# Nanobody variants against an Iodobacter WGR domain-containing protein

Target, a WGR domain-containing protein from Iodobacter (possibly one domain of it): MAKKLSEEHQQLLDQLQSARCIEWHSIDPSRNRFRFYIIECLPADLFGMLELTIRNGRIGHVSANKPRCLVVVESVQEQVTAMRKECARRLKHGYMPVIVHQ

Starting nanobody, the binder (numbered sequentially along the chain): QVQLQESGGGLVQAGGSLRLSCAASGGKKILLYMAWFRQAPGKAREFAAGINYGGDLTDYEDSVKGRFTISRDNAKNTMYLQMNSLKPEDTAVYYCAAALLVTSYRARRESDFDYWGKGTQVTVSS

This is the structural model for those sequences.
Amino acid sequence: MAKKLSEEHQQLLDQLQSARCIEWHSIDPSRNRFRFYIIECLPADLFGMLELTIRNGRIGHVSANKPRCLVVVESVQEQVTAMRKECARRLKHGYMPVIVHQ
Amino acid sequence: QVQLQESGGGLVQAGGSLRLSCAASGGKKILLYMAWFRQAPGKAREFAAGINYGGDLTDYEDSVKGRFTISRDNAKNTMYLQMNSLKPEDTAVYYCAAALLVTSYRARRESDFDYWGKGTQVTVSS
């Protein structure tokens, strides 16, 4: 459920619309916050299902968490929609994109 | 369309300091990465320093590391290069470059950038 997005956030979402993998950072030294968040659209599995995965953790640590499934869908359009929703959530939680693969 | 304008170049004696500015205008696009390149007389244009939108990832060419500091103010759409302990070999035209998207932590090639400024001359005398 997207809340109202700023003009900056909306512009970033539009710029990211073709991305298949995005690494996000959330940095706030005053709160000891140094987080990364990686979102990836996986190709169809053996059963034709399409996964959106995430991996996150603290920047600078060796492998904080293994990748996990955020959602499994049946179409590329559903996968793109889920990706866009998750990008909006990252922006609202104070993350900014740092590396983008198309 | 996005336009980049450098300022702050000039003539300075060795050991001195200069601060370059690069103002971005002409669009709503978010420049996720910005960099300074420089071109010394008779040489190819080469990467000097780079910074991401959040400011938490910076990259410096070895010969400027420790002497140059890159920063940006996103509210003003402006990037800066603070150049200290300047040497005659720092003499060059300095170019602002920007990219909409970045695929690696070390974007140093000219082909990694979408927009370029016209450059500002920095001359360091002995």

All structures were modeled, and every effect on binding is a prediction rather than a measurement.

## Variant 1

K28Q in CDR1 and Y53L in CDR2 left predicted affinity essentially unchanged, and the starting design remained the parent. Leu53 lost the tyrosine's hydrogen bond to target Glu8 but lay against target Met96 and Pro97. Gln28 gained a backbone-mediated hydrogen bond to target Gln11, possibly offsetting that loss.

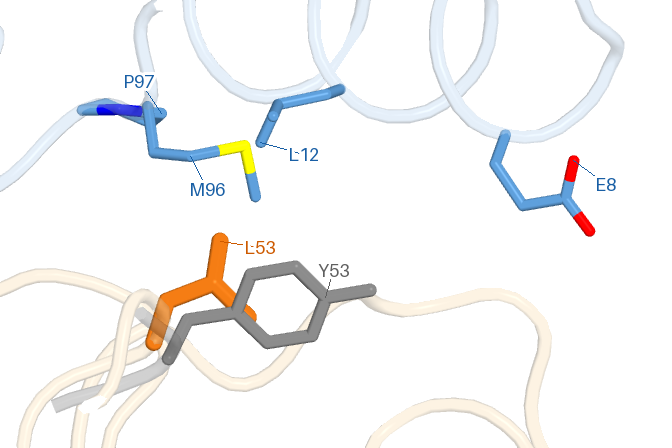
Y53L beside target Glu8, Leu12, Met96 and Pro97, with the old side chain gray, the new one orange and target residues blue. Each close-up shows one of several predicted models, with close polar atoms joined by dashes; a bond that most other predictions lack is treated as absent in the text.

## Variant 2

With K28T and the CDR2 edit D56Y, predicted affinity rose, and this variant became the parent. Thr28 hydrogen-bonded to target Gln11, which lysine had only grazed. Tyr56 kept the aspartate's hydrogen bond to target His25 and contact with Ile27, while also resting its ring against His25. Either edit could have supplied the gain.

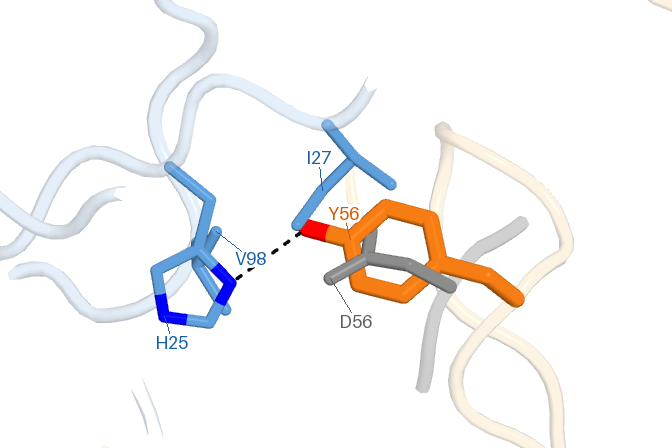
D56Y with target His25, Ile27 and Val98.

## Variant 3

Y53I with Y56F came out behind the parent in the prediction. Ile53 still met target Met96, and Phe56 lay against target Ile27 and Pro29. Both hydroxyls were gone, however, along with their hydrogen bonds to target Glu8 and His25, a plausible reason for the decline.

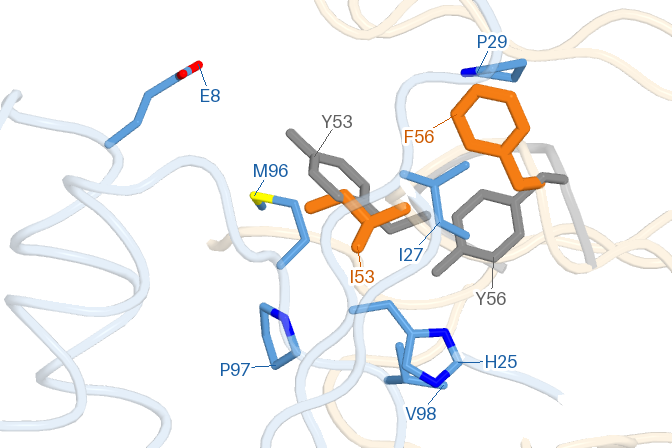
Y56F and Y53I among target Glu8, His25, Ile27, Pro29 and Met96.

## Variant 4

Predicted affinity fell when T28S was combined with L101Y, S104M and Y105F in CDR3. Phe105 preserved the ring's contacts but could not hydrogen-bond to target Glu23, and Ser28 lost the bond to target Gln11. These losses may have outweighed Tyr101's new contacts with target Gln15 and Leu16. Met104 stayed peripheral.

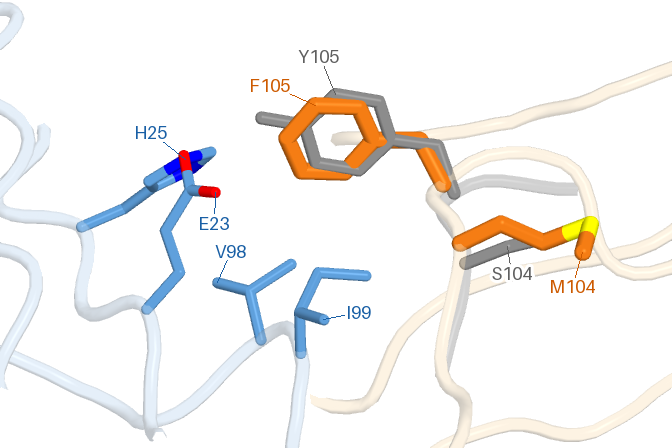
Y105F and S104M near target Glu23, His25, Val98 and Ile99.

## Variant 5

Y56R, L57A, L100K and L101N together fell far behind in the prediction. The complex could not be modeled reliably, so individual contacts could not be read. Replacing a tyrosine and three leucines removed much nonpolar surface, including the side chain that had covered target Val100.

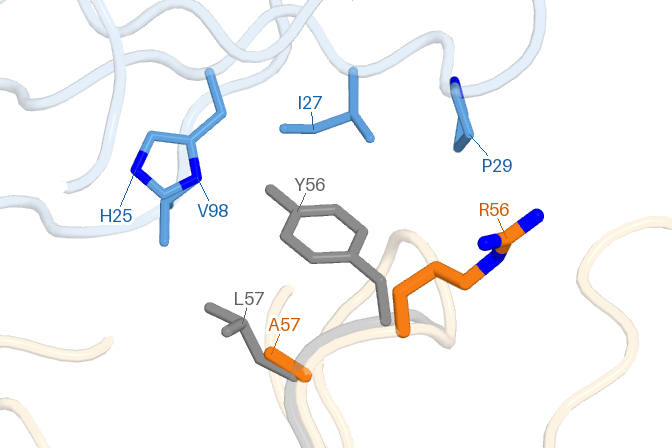
Y56R and L57A, overlaid on the parent's pose, near target His25, Ile27, Pro29 and Val98.

## Variant 6

T28K, Y56F, L100V and S104P lowered predicted affinity sharply. Lys28 traded the hydrogen bond to target Gln11 for a salt bridge with Glu7. Phe56 reached more nonpolar surface but lost its bond to target His25, while Val100 stayed marginal. In CDR3, Thr103 lost contact with target His101, and Tyr105 with the surfaces of target Glu23 and Val98, perhaps because Pro104 constrained the loop between them.

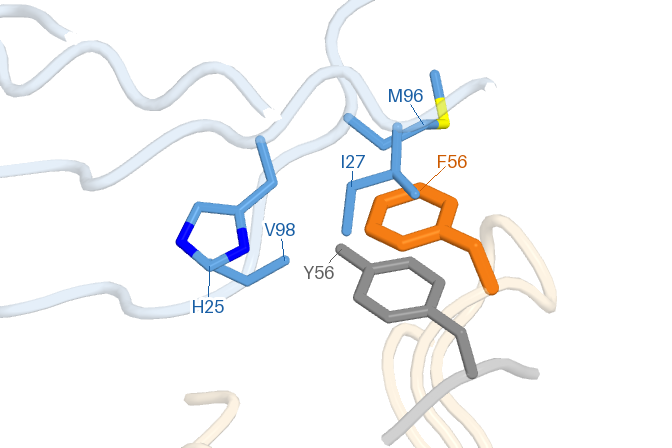
Y56F with target His25, Ile27, Met96 and Val98.

## Variant 7

T28Y and Y105W also came out far behind in the prediction. Tyr105 had hydrogen-bonded to target Glu23 and spanned His25, Val98 and Ile99, whereas tryptophan only brushed the last two, suggesting a poor fit for the larger ring. Tyr28 bonded to target Gln11 through a backbone contact instead.

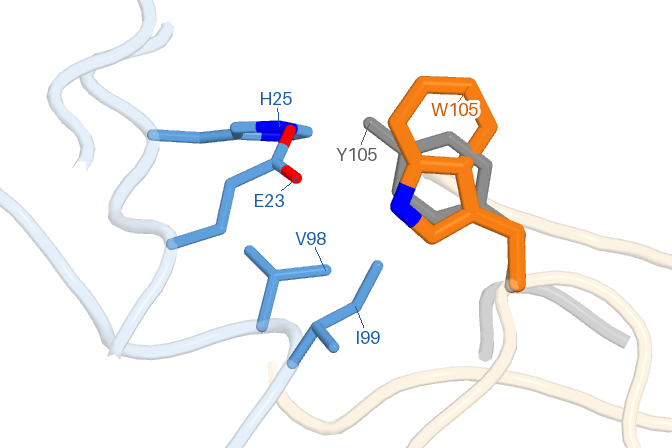
Y105W with target Glu23, His25, Val98 and Ile99.

## Variant 8

L100I with T103Q made no appreciable difference to predicted affinity, and the parent was retained. Ile100 gained a backbone-mediated hydrogen bond to target Gln15, while Gln103 lost the threonine's close fit against target His101. The changes may have canceled, or both may have mattered little.

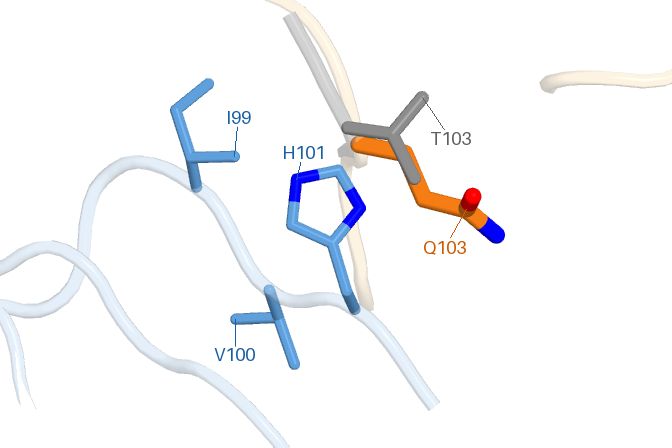
T103Q beside target Ile99, Val100 and His101.

## Variant 9

Pairing L100F with Y105R reduced predicted affinity. Phe100 engaged target Gln15 more closely, and Arg105 formed a salt bridge with target Glu23. However, arginine gave up the ring's contacts with target His25 and Val98, and binder Thr28 lost its bond to target Gln11. Charge pairing apparently did not make up for these losses.

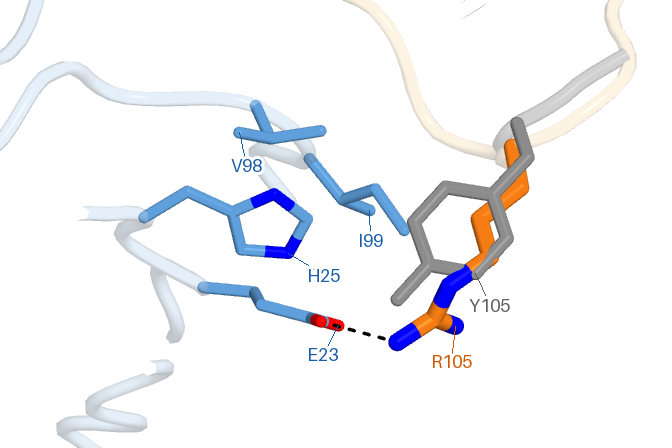
Y105R with target Glu23, His25, Val98 and Ile99.

## Variant 10

The prediction placed L100R with Y105L behind the parent. Leu105 retained the nonpolar contacts with target Val98 and Ile99 but reached neither Glu23 nor His25, serving only half of this mixed surface. Arg100 scarcely met target Gln15, and binder Thr28 again lost its hydrogen bond.

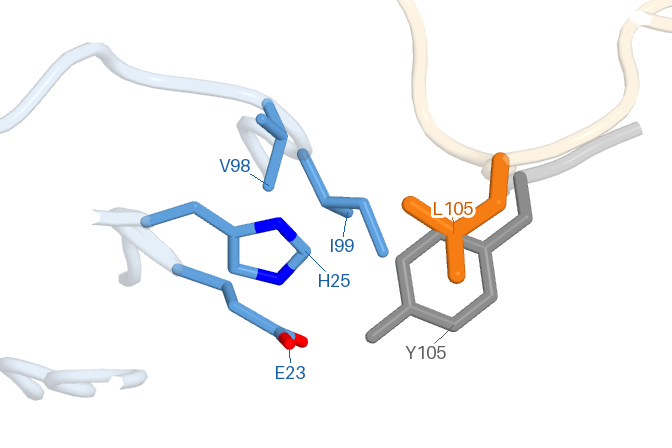
Y105L with target Glu23, His25, Val98 and Ile99.

## Variant 11

Predicted affinity dropped steeply with L32Q in CDR1 and Y56R, and no dependable binding geometry emerged. In the parent, Leu32 had rested on target Pro97, and Tyr56 on target His25 and Ile27. Polar, flexible replacements may have suited these surfaces poorly, though their effects could not be separated.

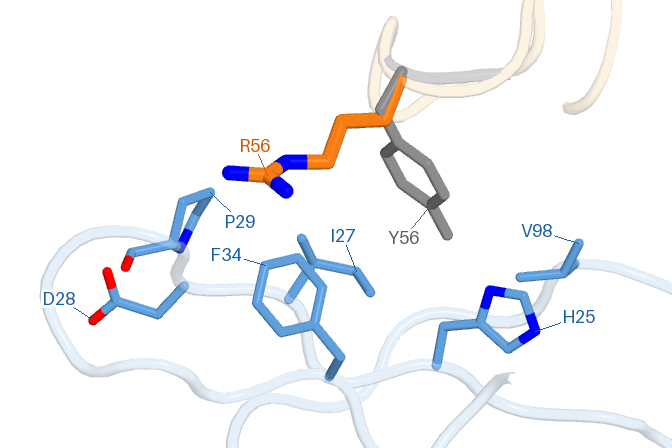
Y56R, overlaid on the parent's pose, near target His25, Ile27, Pro29 and Phe34.

## Variant 12

K29T in CDR1 with L57Y in CDR2 trailed the parent by a wide margin in the prediction. Thr29, like lysine, only skimmed target Gln11 and Gln15. Tyr57 went beyond leucine's light contact, bonding to target His25 and covering Val98. Meanwhile, binder Tyr56 lost His25 and Leu32 lost target Pro97, suggesting that the new ring displaced existing interactions.

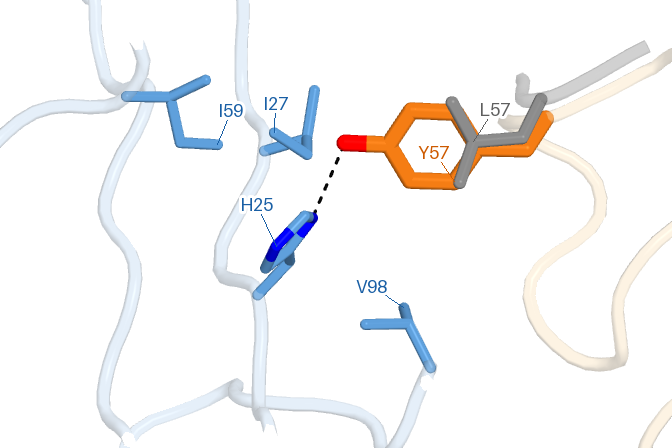
L57Y with target His25, Ile27, Ile59 and Val98.

## Variant 13

Y56D, L100P, L101Y and T103K produced a large fall in predicted affinity. Asp56 kept target Ile27 but lost His25, Lys103 loosened from target His101, and Thr28 exchanged its bond to target Gln11 for a backbone-mediated one. New hydrogen bonds from Pro100 and Tyr101 to target Gln15, and from Tyr101 to target Gln102, apparently could not compensate.

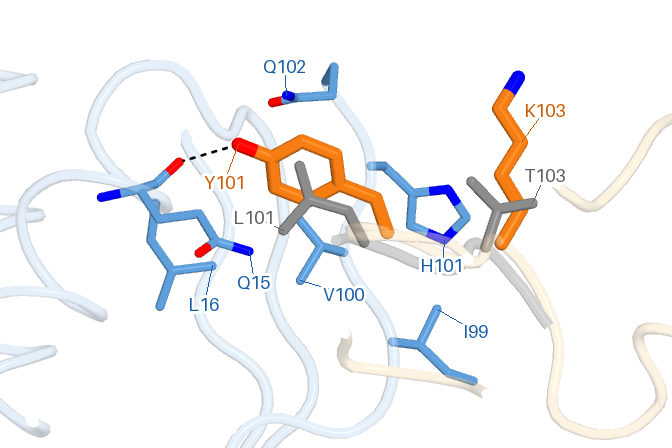
L101Y and T103K near target Gln15, Leu16, Val100, His101 and Gln102.

## Variant 14

The variant carrying L57D and L101I came out far behind in the prediction. Ile101 touched target Val100 and Gln102 as leucine had, and Asp57 lost only slight contacts with target His25 and Val98. The contacts did not explain so large a drop, although a charge near Val98 may have been unfavorable.

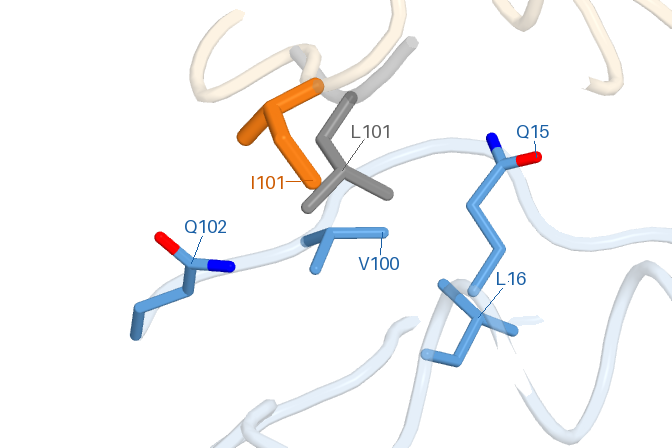
L101I with target Gln15, Leu16, Val100 and Gln102.

## Variant 15

K29R, Y53A, Y56F and L57I cut predicted affinity severely and left the binder's placement uncertain. The edits removed the ring that had met target Met96 and both hydroxyls that had bonded to target Glu8 and His25, which may have left CDR2 poorly anchored.

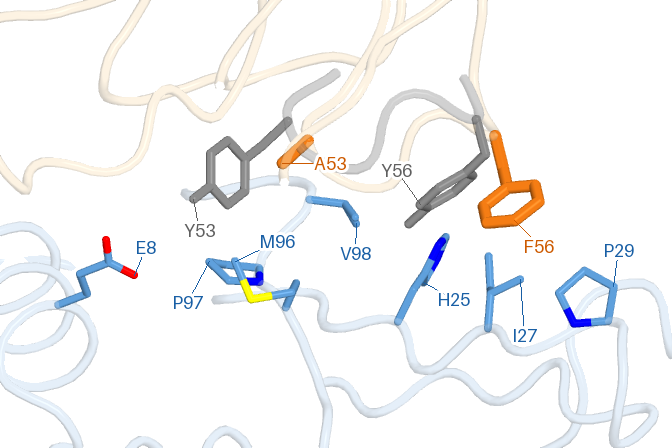
Y56F and Y53A among target Glu8, His25, Ile27, Met96 and Pro97.

## Variant 16

L100V and F113Y, both in CDR3, came out ahead in the prediction and were carried forward. Binder Val100 settled against target Gln15, which leucine had only brushed, while position 113 made no persistent target contact before or after. The closer fit may have helped, but it was absent in variant 6, and an indirect effect of Tyr113 remained possible.

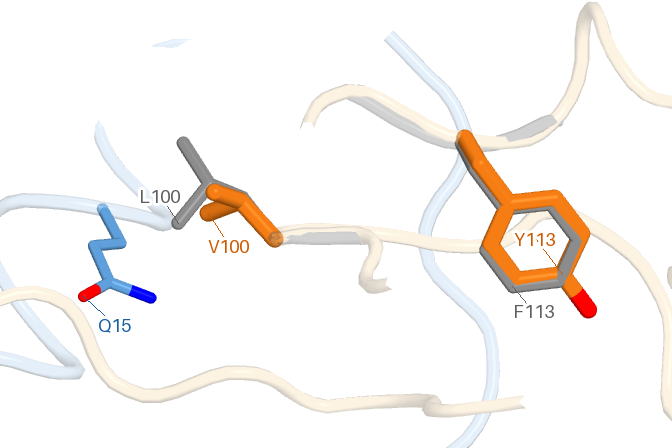
L100V and F113Y, with target Gln15.

## Variant 17

Predicted affinity rose with K29T, G54E, L57I and A107P, giving a new parent. In CDR2, Glu54 lay against target Met96, a contact glycine had lacked. Thr29 and Ile57 remained marginal, and Pro107 stayed off the target, although it may have stiffened CDR3. No single edit could be credited.

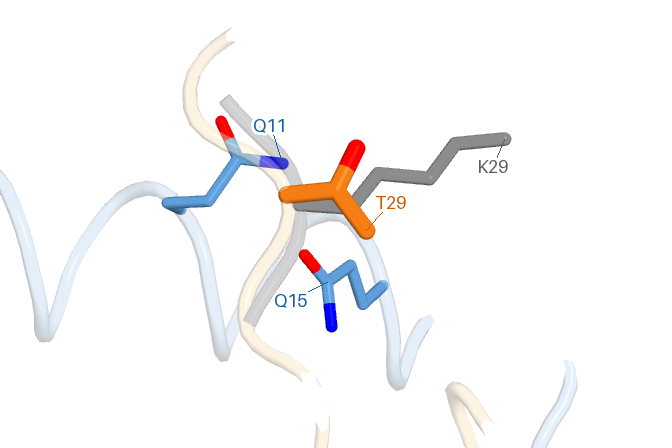
K29T beside target Gln11 and Gln15.

## Variant 18

Y56R with S104Y came out behind the new parent in the prediction. Arg56 kept target Ile27 but lost His25, and Tyr104 only grazed target Ile99. Binder Thr103 and Tyr105 gained hydrogen bonds to target His101 and His25, respectively, but binder Val100 left target Gln15 and Tyr105 no longer lay against Glu23. The losses seemed to dominate.

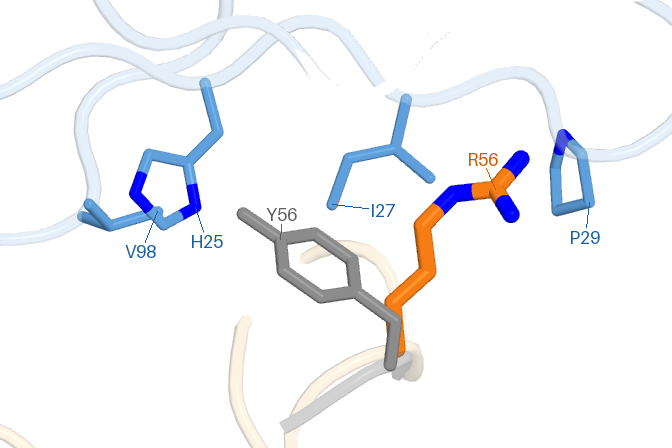
Y56R with target His25, Ile27, Pro29 and Val98.

## Final design

Variant 17 was the best overall, far ahead of the start in the prediction and with a confidently modeled interface. It carried K28T, K29T, G54E, D56Y, L57I, L100V, A107P and F113Y.

Final sequence: QVQLQESGGGLVQAGGSLRLSCAASGGTTILLYMAWFRQAPGKAREFAAGINYEGYITDYEDSVKGRFTISRDNAKNTMYLQMNSLKPEDTAVYYCAAAVLVTSYRPRRESDYDYWGKGTQVTVSS

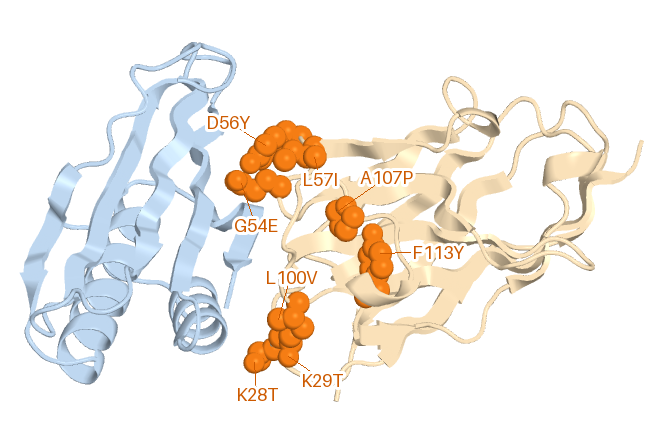
The final complex, with the target pale blue, the binder pale orange and side chains that differ from the start as orange spheres.

## What the predictions favored

On the target's strands, the predictions favored tyrosines at binder positions 56 and 105, each combining a ring with a hydrogen-bonding hydroxyl. Tyr56 met target His25 and Ile27, while Tyr105 bonded to target Glu23 and covered His25, Val98 and Ile99. Once both were present, every variant replacing either fell behind, although always with other edits alongside.

Binder Val102 paired its backbone with that of target Val100, flanked by nonpolar Leu101 and small Thr103. Binder Leu32, Tyr53 and Glu54 covered target Met96 and Pro97, with Tyr53 also bonding to Glu8, a bond that variant 1 lost without net cost. On the helical side, the favored design used small, polar Thr28 at target Gln11, nonpolar Ile30 against Leu12 and compact Val100 against Gln15. Positions 30 and 102 were never varied.

The predictions argued against losing the hydroxyls at binder positions 56 and 105, placing arginine at either, or introducing tryptophan at 105. They also disfavored variants with tyrosine or aspartate at 57, where leucine or isoleucine was tolerated. New salt bridges and hydrogen bonds did not rescue variants that disturbed the contacts around target Glu23 and His25.